A nanobody against Mini-ribonuclease 3, one substitution at a time

The starting design is a 120-residue nanobody that sits across helices and an adjoining loop of its target, Mini-ribonuclease 3 from a Clostridiales bacterium. All structures here are predicted, and every effect on binding is computed from them rather than measured.

Target sequence: MYSPLVWAYIGDAVYELRVRERLIEKSYAKPHTLHLRSIKLVNAKKQARILEGLEETLTEEEKTIARRARNTKNFHVPKGTSVAEYAKSTALEAVLGYHHINGNEKRKEEILEKIIILIEQNN

Starting design: EVQLVESGGGLVQPGGSLRLSCTTSTSLSTLYYMGWYRQAPGKQRELVASINIEGNTNYADSMKGRFTISRDNARNTVFLEMNNLTTEDTAVYYCNAVRFLKLFDADEYWGQGTQVTVSS

Residues are numbered sequentially along each chain, not by an antibody scheme. In the binder's CDR1, Y32 lies against target R70, N71, V83 and A87 and hydrogen bonds to the R70 backbone, while Y33 touches target V83. In CDR2, N58 meets target F75 and bonds to its backbone. In CDR3, V98 touches target V83, F100 rests on target R70 and A84, and L103 and F104 lie along the helices, their backbones bonding to target R70 and K88 respectively. Each step makes one substitution in the parent sequence, meaning the best binder design so far.

The first step is T to L at position 57, in CDR2. Compared with the parent sequence, the variant is predicted to bind better, and L57 is carried forward. Neither residue holds a steady contact with the target in this comparison, so the contacts do not explain the gain.

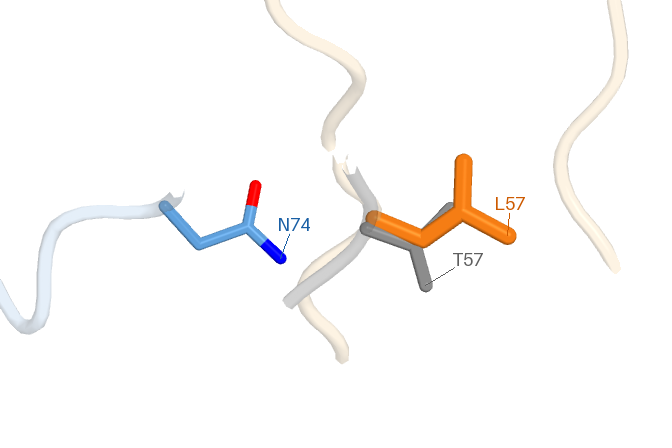
T to L at position 57 near target N74, with the old side chain gray, the new one orange and the target blue. Only one of the repeated predictions is pictured each time, with dashes for its possible hydrogen bonds; the discussion ignores those that don't recur across predictions.

Next comes F to L at position 104, in CDR3. The predicted consequence is preserved binding, and the parent sequence stays. The phenylalanine lies against target L51, E55, L58, A66 and K88. Leucine gives up target L58 and A66, picks up E52 and keeps the backbone hydrogen bond to K88. This suggests that the ring's extra reach brings little net benefit.

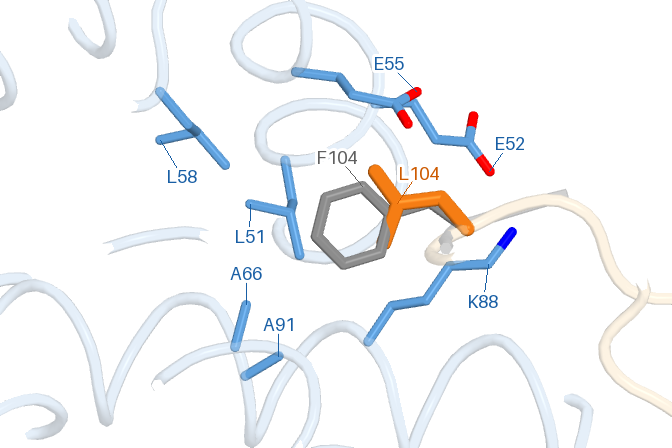
F to L at position 104, among target L51, E52, E55, L58, A66 and K88.

With N to D at position 56, in CDR2, the modelled complex seems just as tightly bound, so N56 remains. Asparagine touches target K73, and aspartate touches both K73 and F75. A negative charge beside a lysine looks attractive, but no salt bridge appears, perhaps because water competes well for charges on a loop.

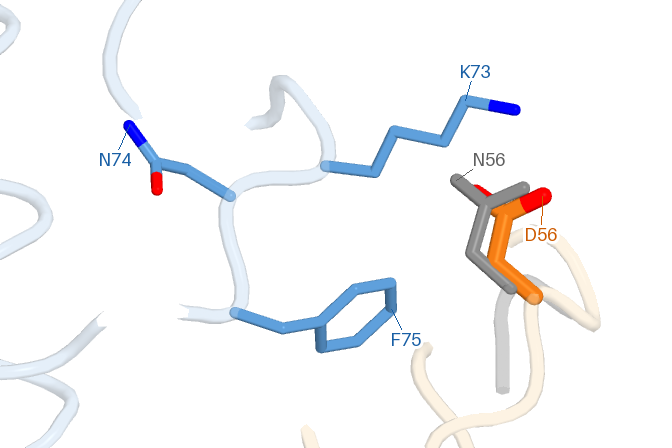
N to D at position 56, beside target K73, N74 and F75.

Here is what F to Y at position 100 does to this binder: it sharply lowers predicted affinity, and it is discarded. The CDR3 phenylalanine rests on target R70 and A84, whereas the tyrosine variant cannot be placed reliably on the target. Tyrosine adds only a hydroxyl, so the site may lack either room or a partner for that polar group.

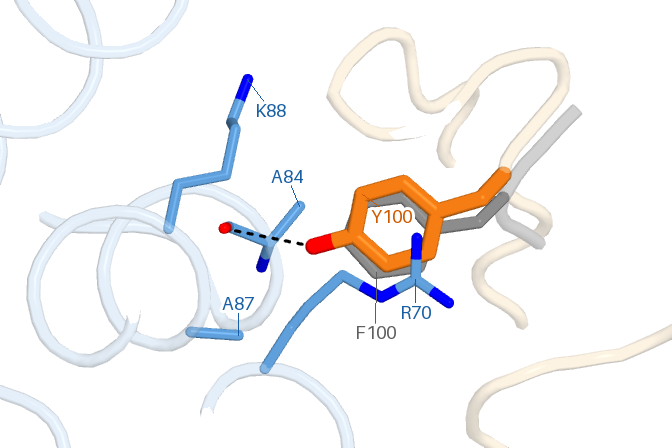
F to Y at position 100, with target R70, A84, A87 and K88.

The binder is next changed by N to Y at position 56. What follows for predicted binding is no net effect, and the parent sequence stands. Tyrosine keeps the contact with target K73 and adds T72. Nearby, binder E54 gains a contact with target N71, and the hydrogen bond from binder N58 moves from the backbone of target F75 to that of N74. CDR2 appears able to rearrange here without gain or cost.

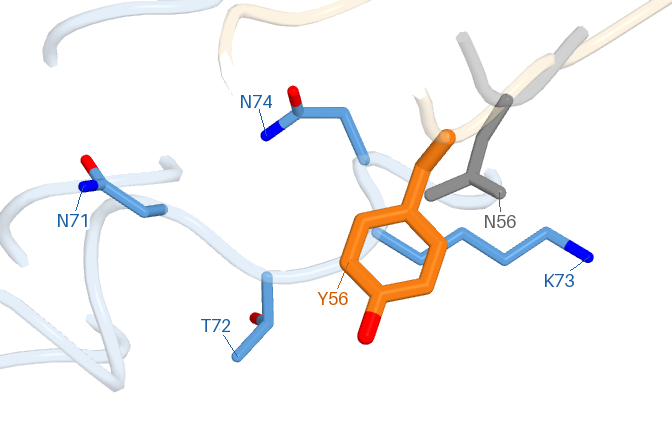
N to Y at position 56, beside target N71, T72, K73 and N74.

The variant with F to A at position 104 is weighed against the parent sequence. Its computed binding is better, and A104 joins L57. Alanine loses the ring's contacts with target L58 and A66, but touches L51 and E52, keeps the backbone bond to K88 and adds one to E55. Binder F100 now reaches target A87 and K88, and binder L103 reaches target L51, although binder N58 loses its bond to target F75. A small side chain plausibly lets CDR3 settle closer to the helices.

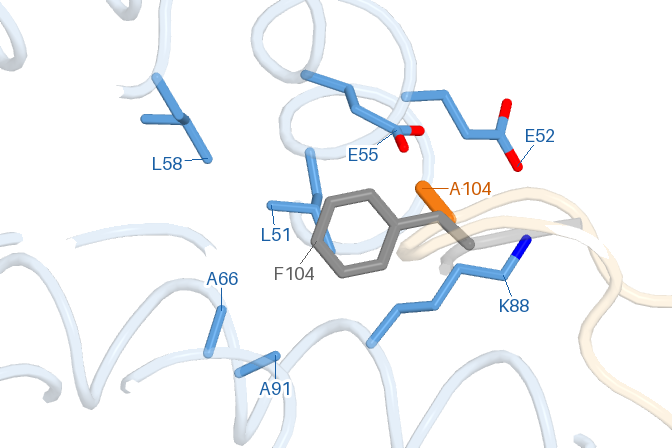
F to A at position 104, among target L51, E52, E55, L58, A66 and K88.

For L to F at position 103, next door in CDR3, the predicted consequence is weakened binding, so leucine stays. Leucine fits against target L51, E55, K63, A66 and R67, with backbone bonds to E55 and R70. Phenylalanine trades target R67 for L58 and loses the bond to E55. Binder A104 also loses its bond to target E55, binder K102 its bond to target R70, and binder F100 its contact with target A84. The bulkier ring seems to lever the loop out of place.

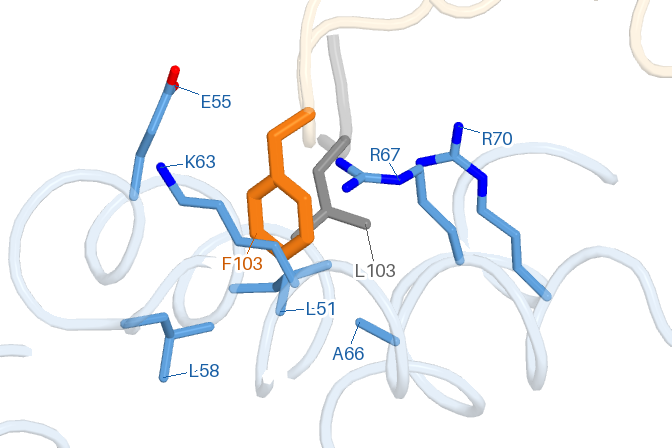
L to F at position 103, among target L51, E55, L58, K63, A66, R67 and R70.

With F to H at position 100, the modelled complex seems far more loosely bound, and the substitution is dropped. In the parent sequence, F100 now spans target R70, A84, A87 and K88, while the variant has no dependable binding position. Histidine is also a flat ring, but is probably too small and polar to cover this patch.

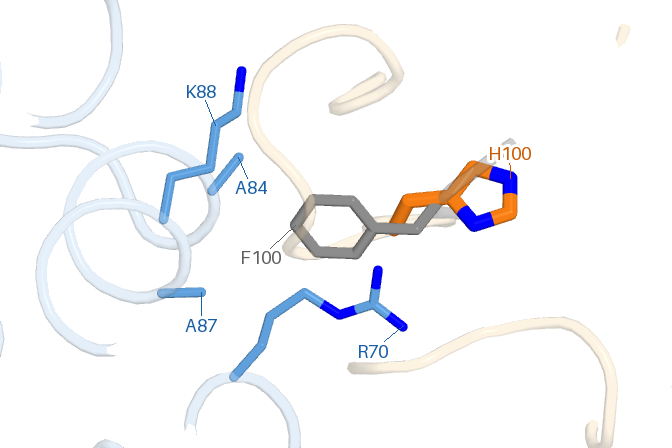
F to H at position 100, laid onto the earlier design's pose, with target R70, A84, A87 and K88.

What L to D at position 103 does is lower expected affinity greatly, and it is not kept. Leucine's contacts with target L51, E55, K63, A66 and R67 give way to an uncertain pose. Although target K63 and R67 are positive, aspartate would remove nonpolar surface and bring a negative charge near target E55, which may explain the loss.

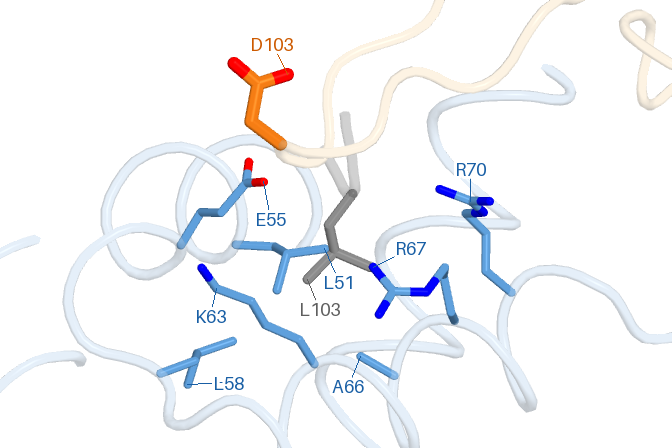
L to D at position 103, laid onto the earlier design's pose, with target L51, E55, K63, A66, R67 and R70.

The binder is changed by F to I at position 100, and a severe impairment of predicted binding follows. F100 is retained. No trustworthy arrangement replaces its contacts with target R70, A84, A87 and K88. Hydrophobicity alone appears insufficient, as a short, branched side chain cannot offer a flat face to the long arginine and lysine side chains.

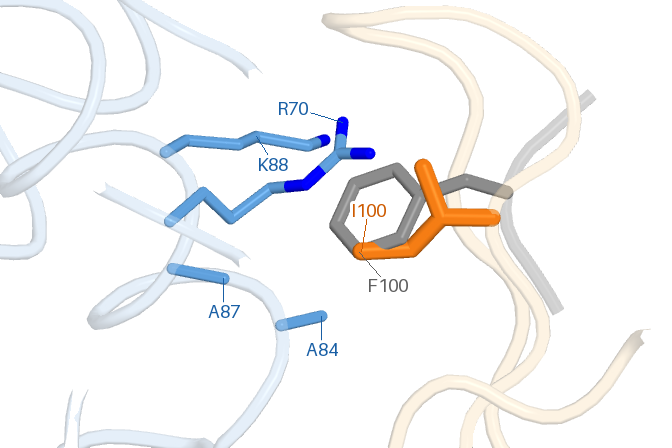
F to I at position 100, with target R70, A84, A87 and K88.

The variant with N to F at position 58, in CDR2, is compared with the parent sequence. Its predicted binding is equivalent, so it is not adopted. By now the asparagine has no lasting target contact, and phenylalanine finds one with target H76. A new contact at the edge of an interface need not improve the whole.

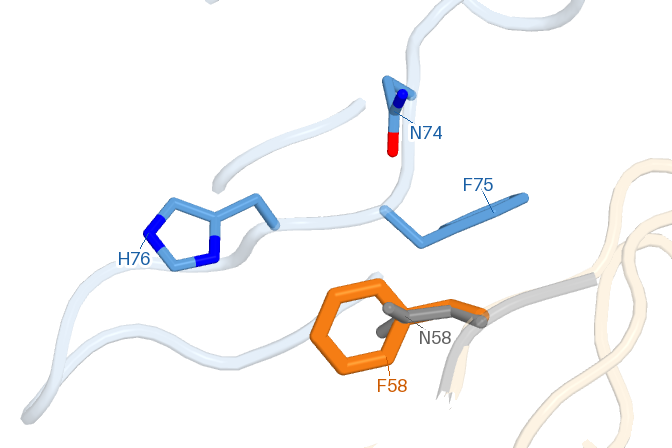
N to F at position 58, near target N74, F75 and H76.

The computed consequence of K to P at position 102, in CDR3, is greatly weakened binding, and lysine stays. Its contact is a backbone hydrogen bond to target R70, and the proline variant finds no convincing placement. Proline restricts backbone angles and lacks an amide hydrogen, so it may disrupt the loop shape that supports this bond.

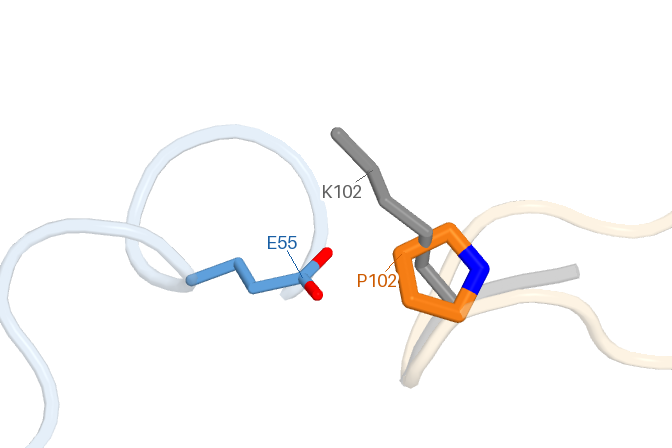
K to P at position 102, near target E55.

With F to N at position 100, the predicted complex seems much more loosely bound, and the parent sequence is unchanged. The ring that covers target R70, A84, A87 and K88 is gone, and the resulting pose is too uncertain to interpret. A small polar amide presumably supplies neither the breadth nor the nonpolar face of phenylalanine.

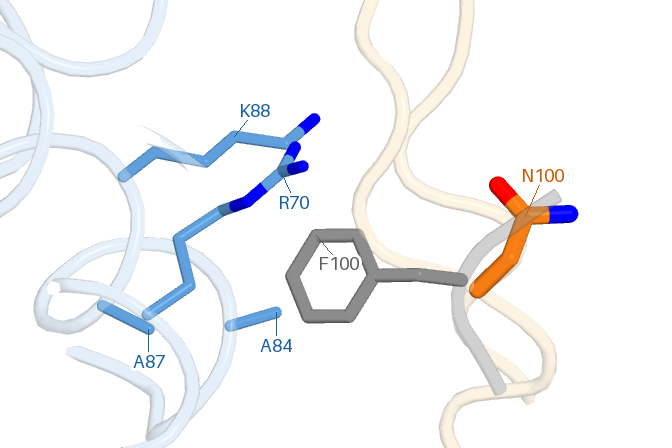
F to N at position 100, with target R70, A84, A87 and K88.

Here is what Y to W at position 32, in CDR1, does: it raises predicted affinity, and W32 enters the parent sequence alongside L57 and A104. Tryptophan preserves tyrosine's contacts with target R70, V83 and A87 and its bond to the R70 backbone. It also reaches target A84 and exchanges a hydrogen bond to N74 for one to N71. Binder F100 lets go of target A87, and binder L103 of target L51, but the broader ring's coverage seems to outweigh those losses.

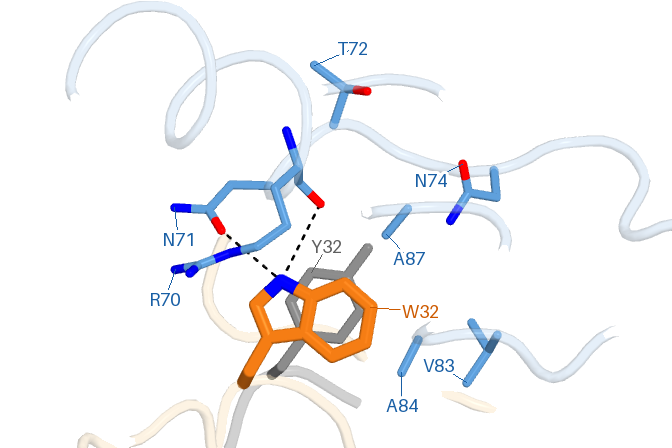
Y to W at position 32, among target R70, N71, N74, V83, A84 and A87.

The binder is changed by V to T at position 98, in CDR3. What follows is a large predicted impairment, so valine is kept. Valine only grazes target A84, yet the threonine variant cannot be positioned with confidence. So faint a contact does not explain the result. One possibility is that replacing a methyl with a hydroxyl disturbs the binder's own packing at the base of the loop.

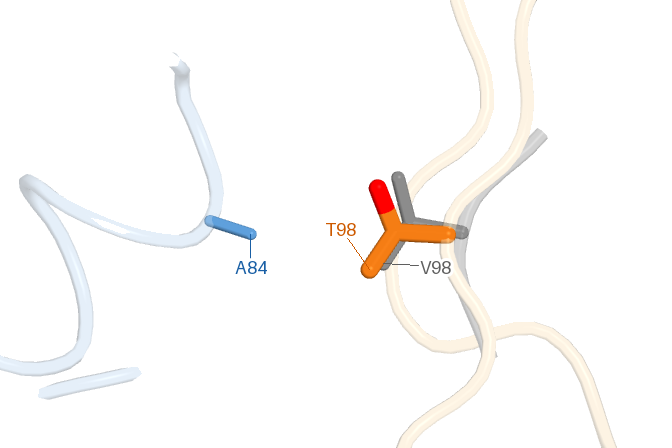
V to T at position 98, near target A84.

Set against the parent sequence, the variant with T to S at position 30, in CDR1, is predicted to bind equally well, and it is not carried forward. Neither side chain touches the target consistently. Binder N58 gains a hydrogen bond to the backbone of target N74, without evident benefit.

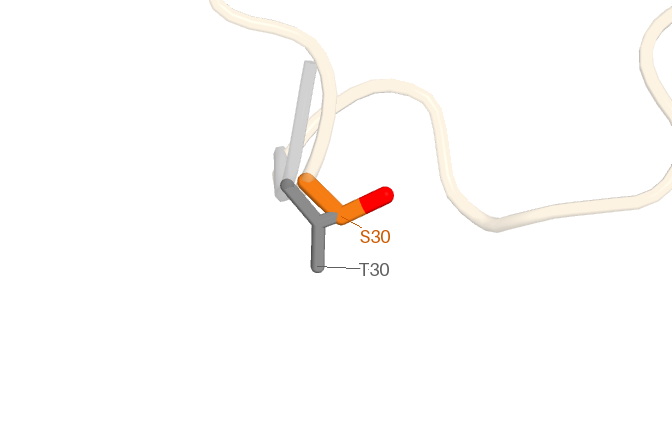
T to S at position 30, with no target residue close enough to be drawn.

For L to I at position 103, the expected consequence is preserved binding, and L103 remains. Isoleucine loses leucine's packing against target E55 and A66, but still touches K63 and R67 and keeps the backbone bonds to E55 and R70. An aliphatic side chain that leaves those bonds intact may matter more than the exact packing.

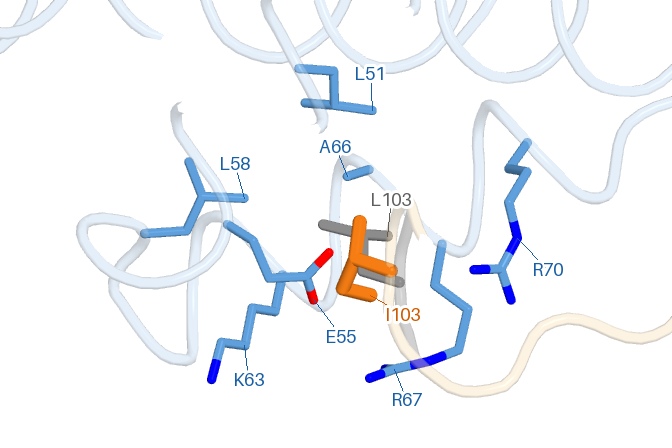
L to I at position 103, among target E55, K63, A66, R67 and R70.

With L to P at position 103, the modelled complex seems far more loosely bound, and proline is rejected. It still touches target E55 and K63, but loses A66, R67 and the backbone bonds to E55 and R70. Binder K102 loses its bond to target R70 and binder W32 its contact with target A84, while binder A104 gains a contact with target E55. Proline's constrained backbone, unable to donate a hydrogen bond, is the likely cause.

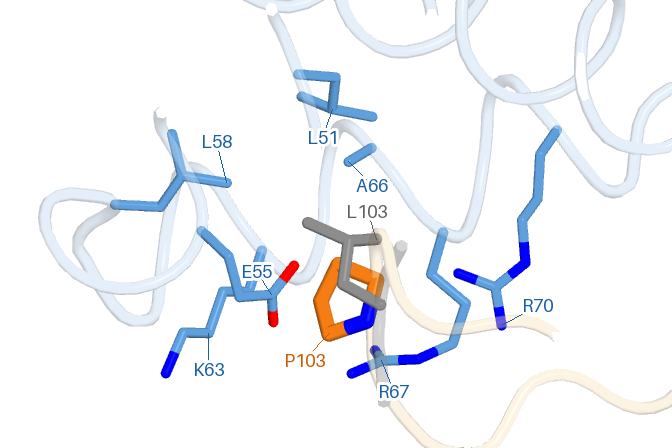
L to P at position 103, among target E55, K63, A66, R67 and R70.

The best design overall combines T to L at position 57, F to A at position 104 and Y to W at position 32. It is predicted to bind far better than the starting design, with a confidently modelled interface.

Final design: EVQLVESGGGLVQPGGSLRLSCTTSTSLSTLWYMGWYRQAPGKQRELVASINIEGNLNYADSMKGRFTISRDNARNTVFLEMNNLTTEDTAVYYCNAVRFLKLADADEYWGQGTQVTVSS

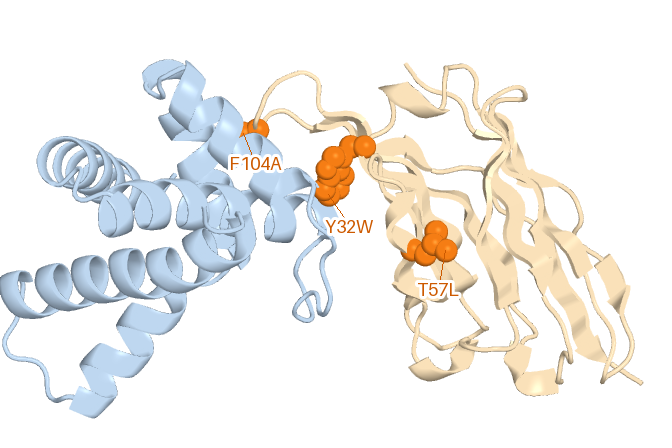
The final complex, with the target pale blue, the binder pale orange and the side chains that differ from the start as orange spheres.

For this target, the predictions favor an interface carried by binder positions 32, 100 and 102 to 104. They prefer tryptophan to tyrosine at 32, and phenylalanine to every alternative tried at 100, with both rings lying against target R70 and A84. They favor leucine or isoleucine at 103 and a small alanine at 104, apparently so that the CDR3 backbone can bond to target E55, R70 and K88. Valine at 98 and leucine at 57 are preferred for less clear reasons, although the L57 backbone bonds to target K73 in the final model. Binder positions 30, 56 and 58 tolerate the substitutions tried. The predictions argue against proline at 102 or 103, a bulky ring or negative charge at 103, threonine at 98, and polar or branched replacements for the ring at 100.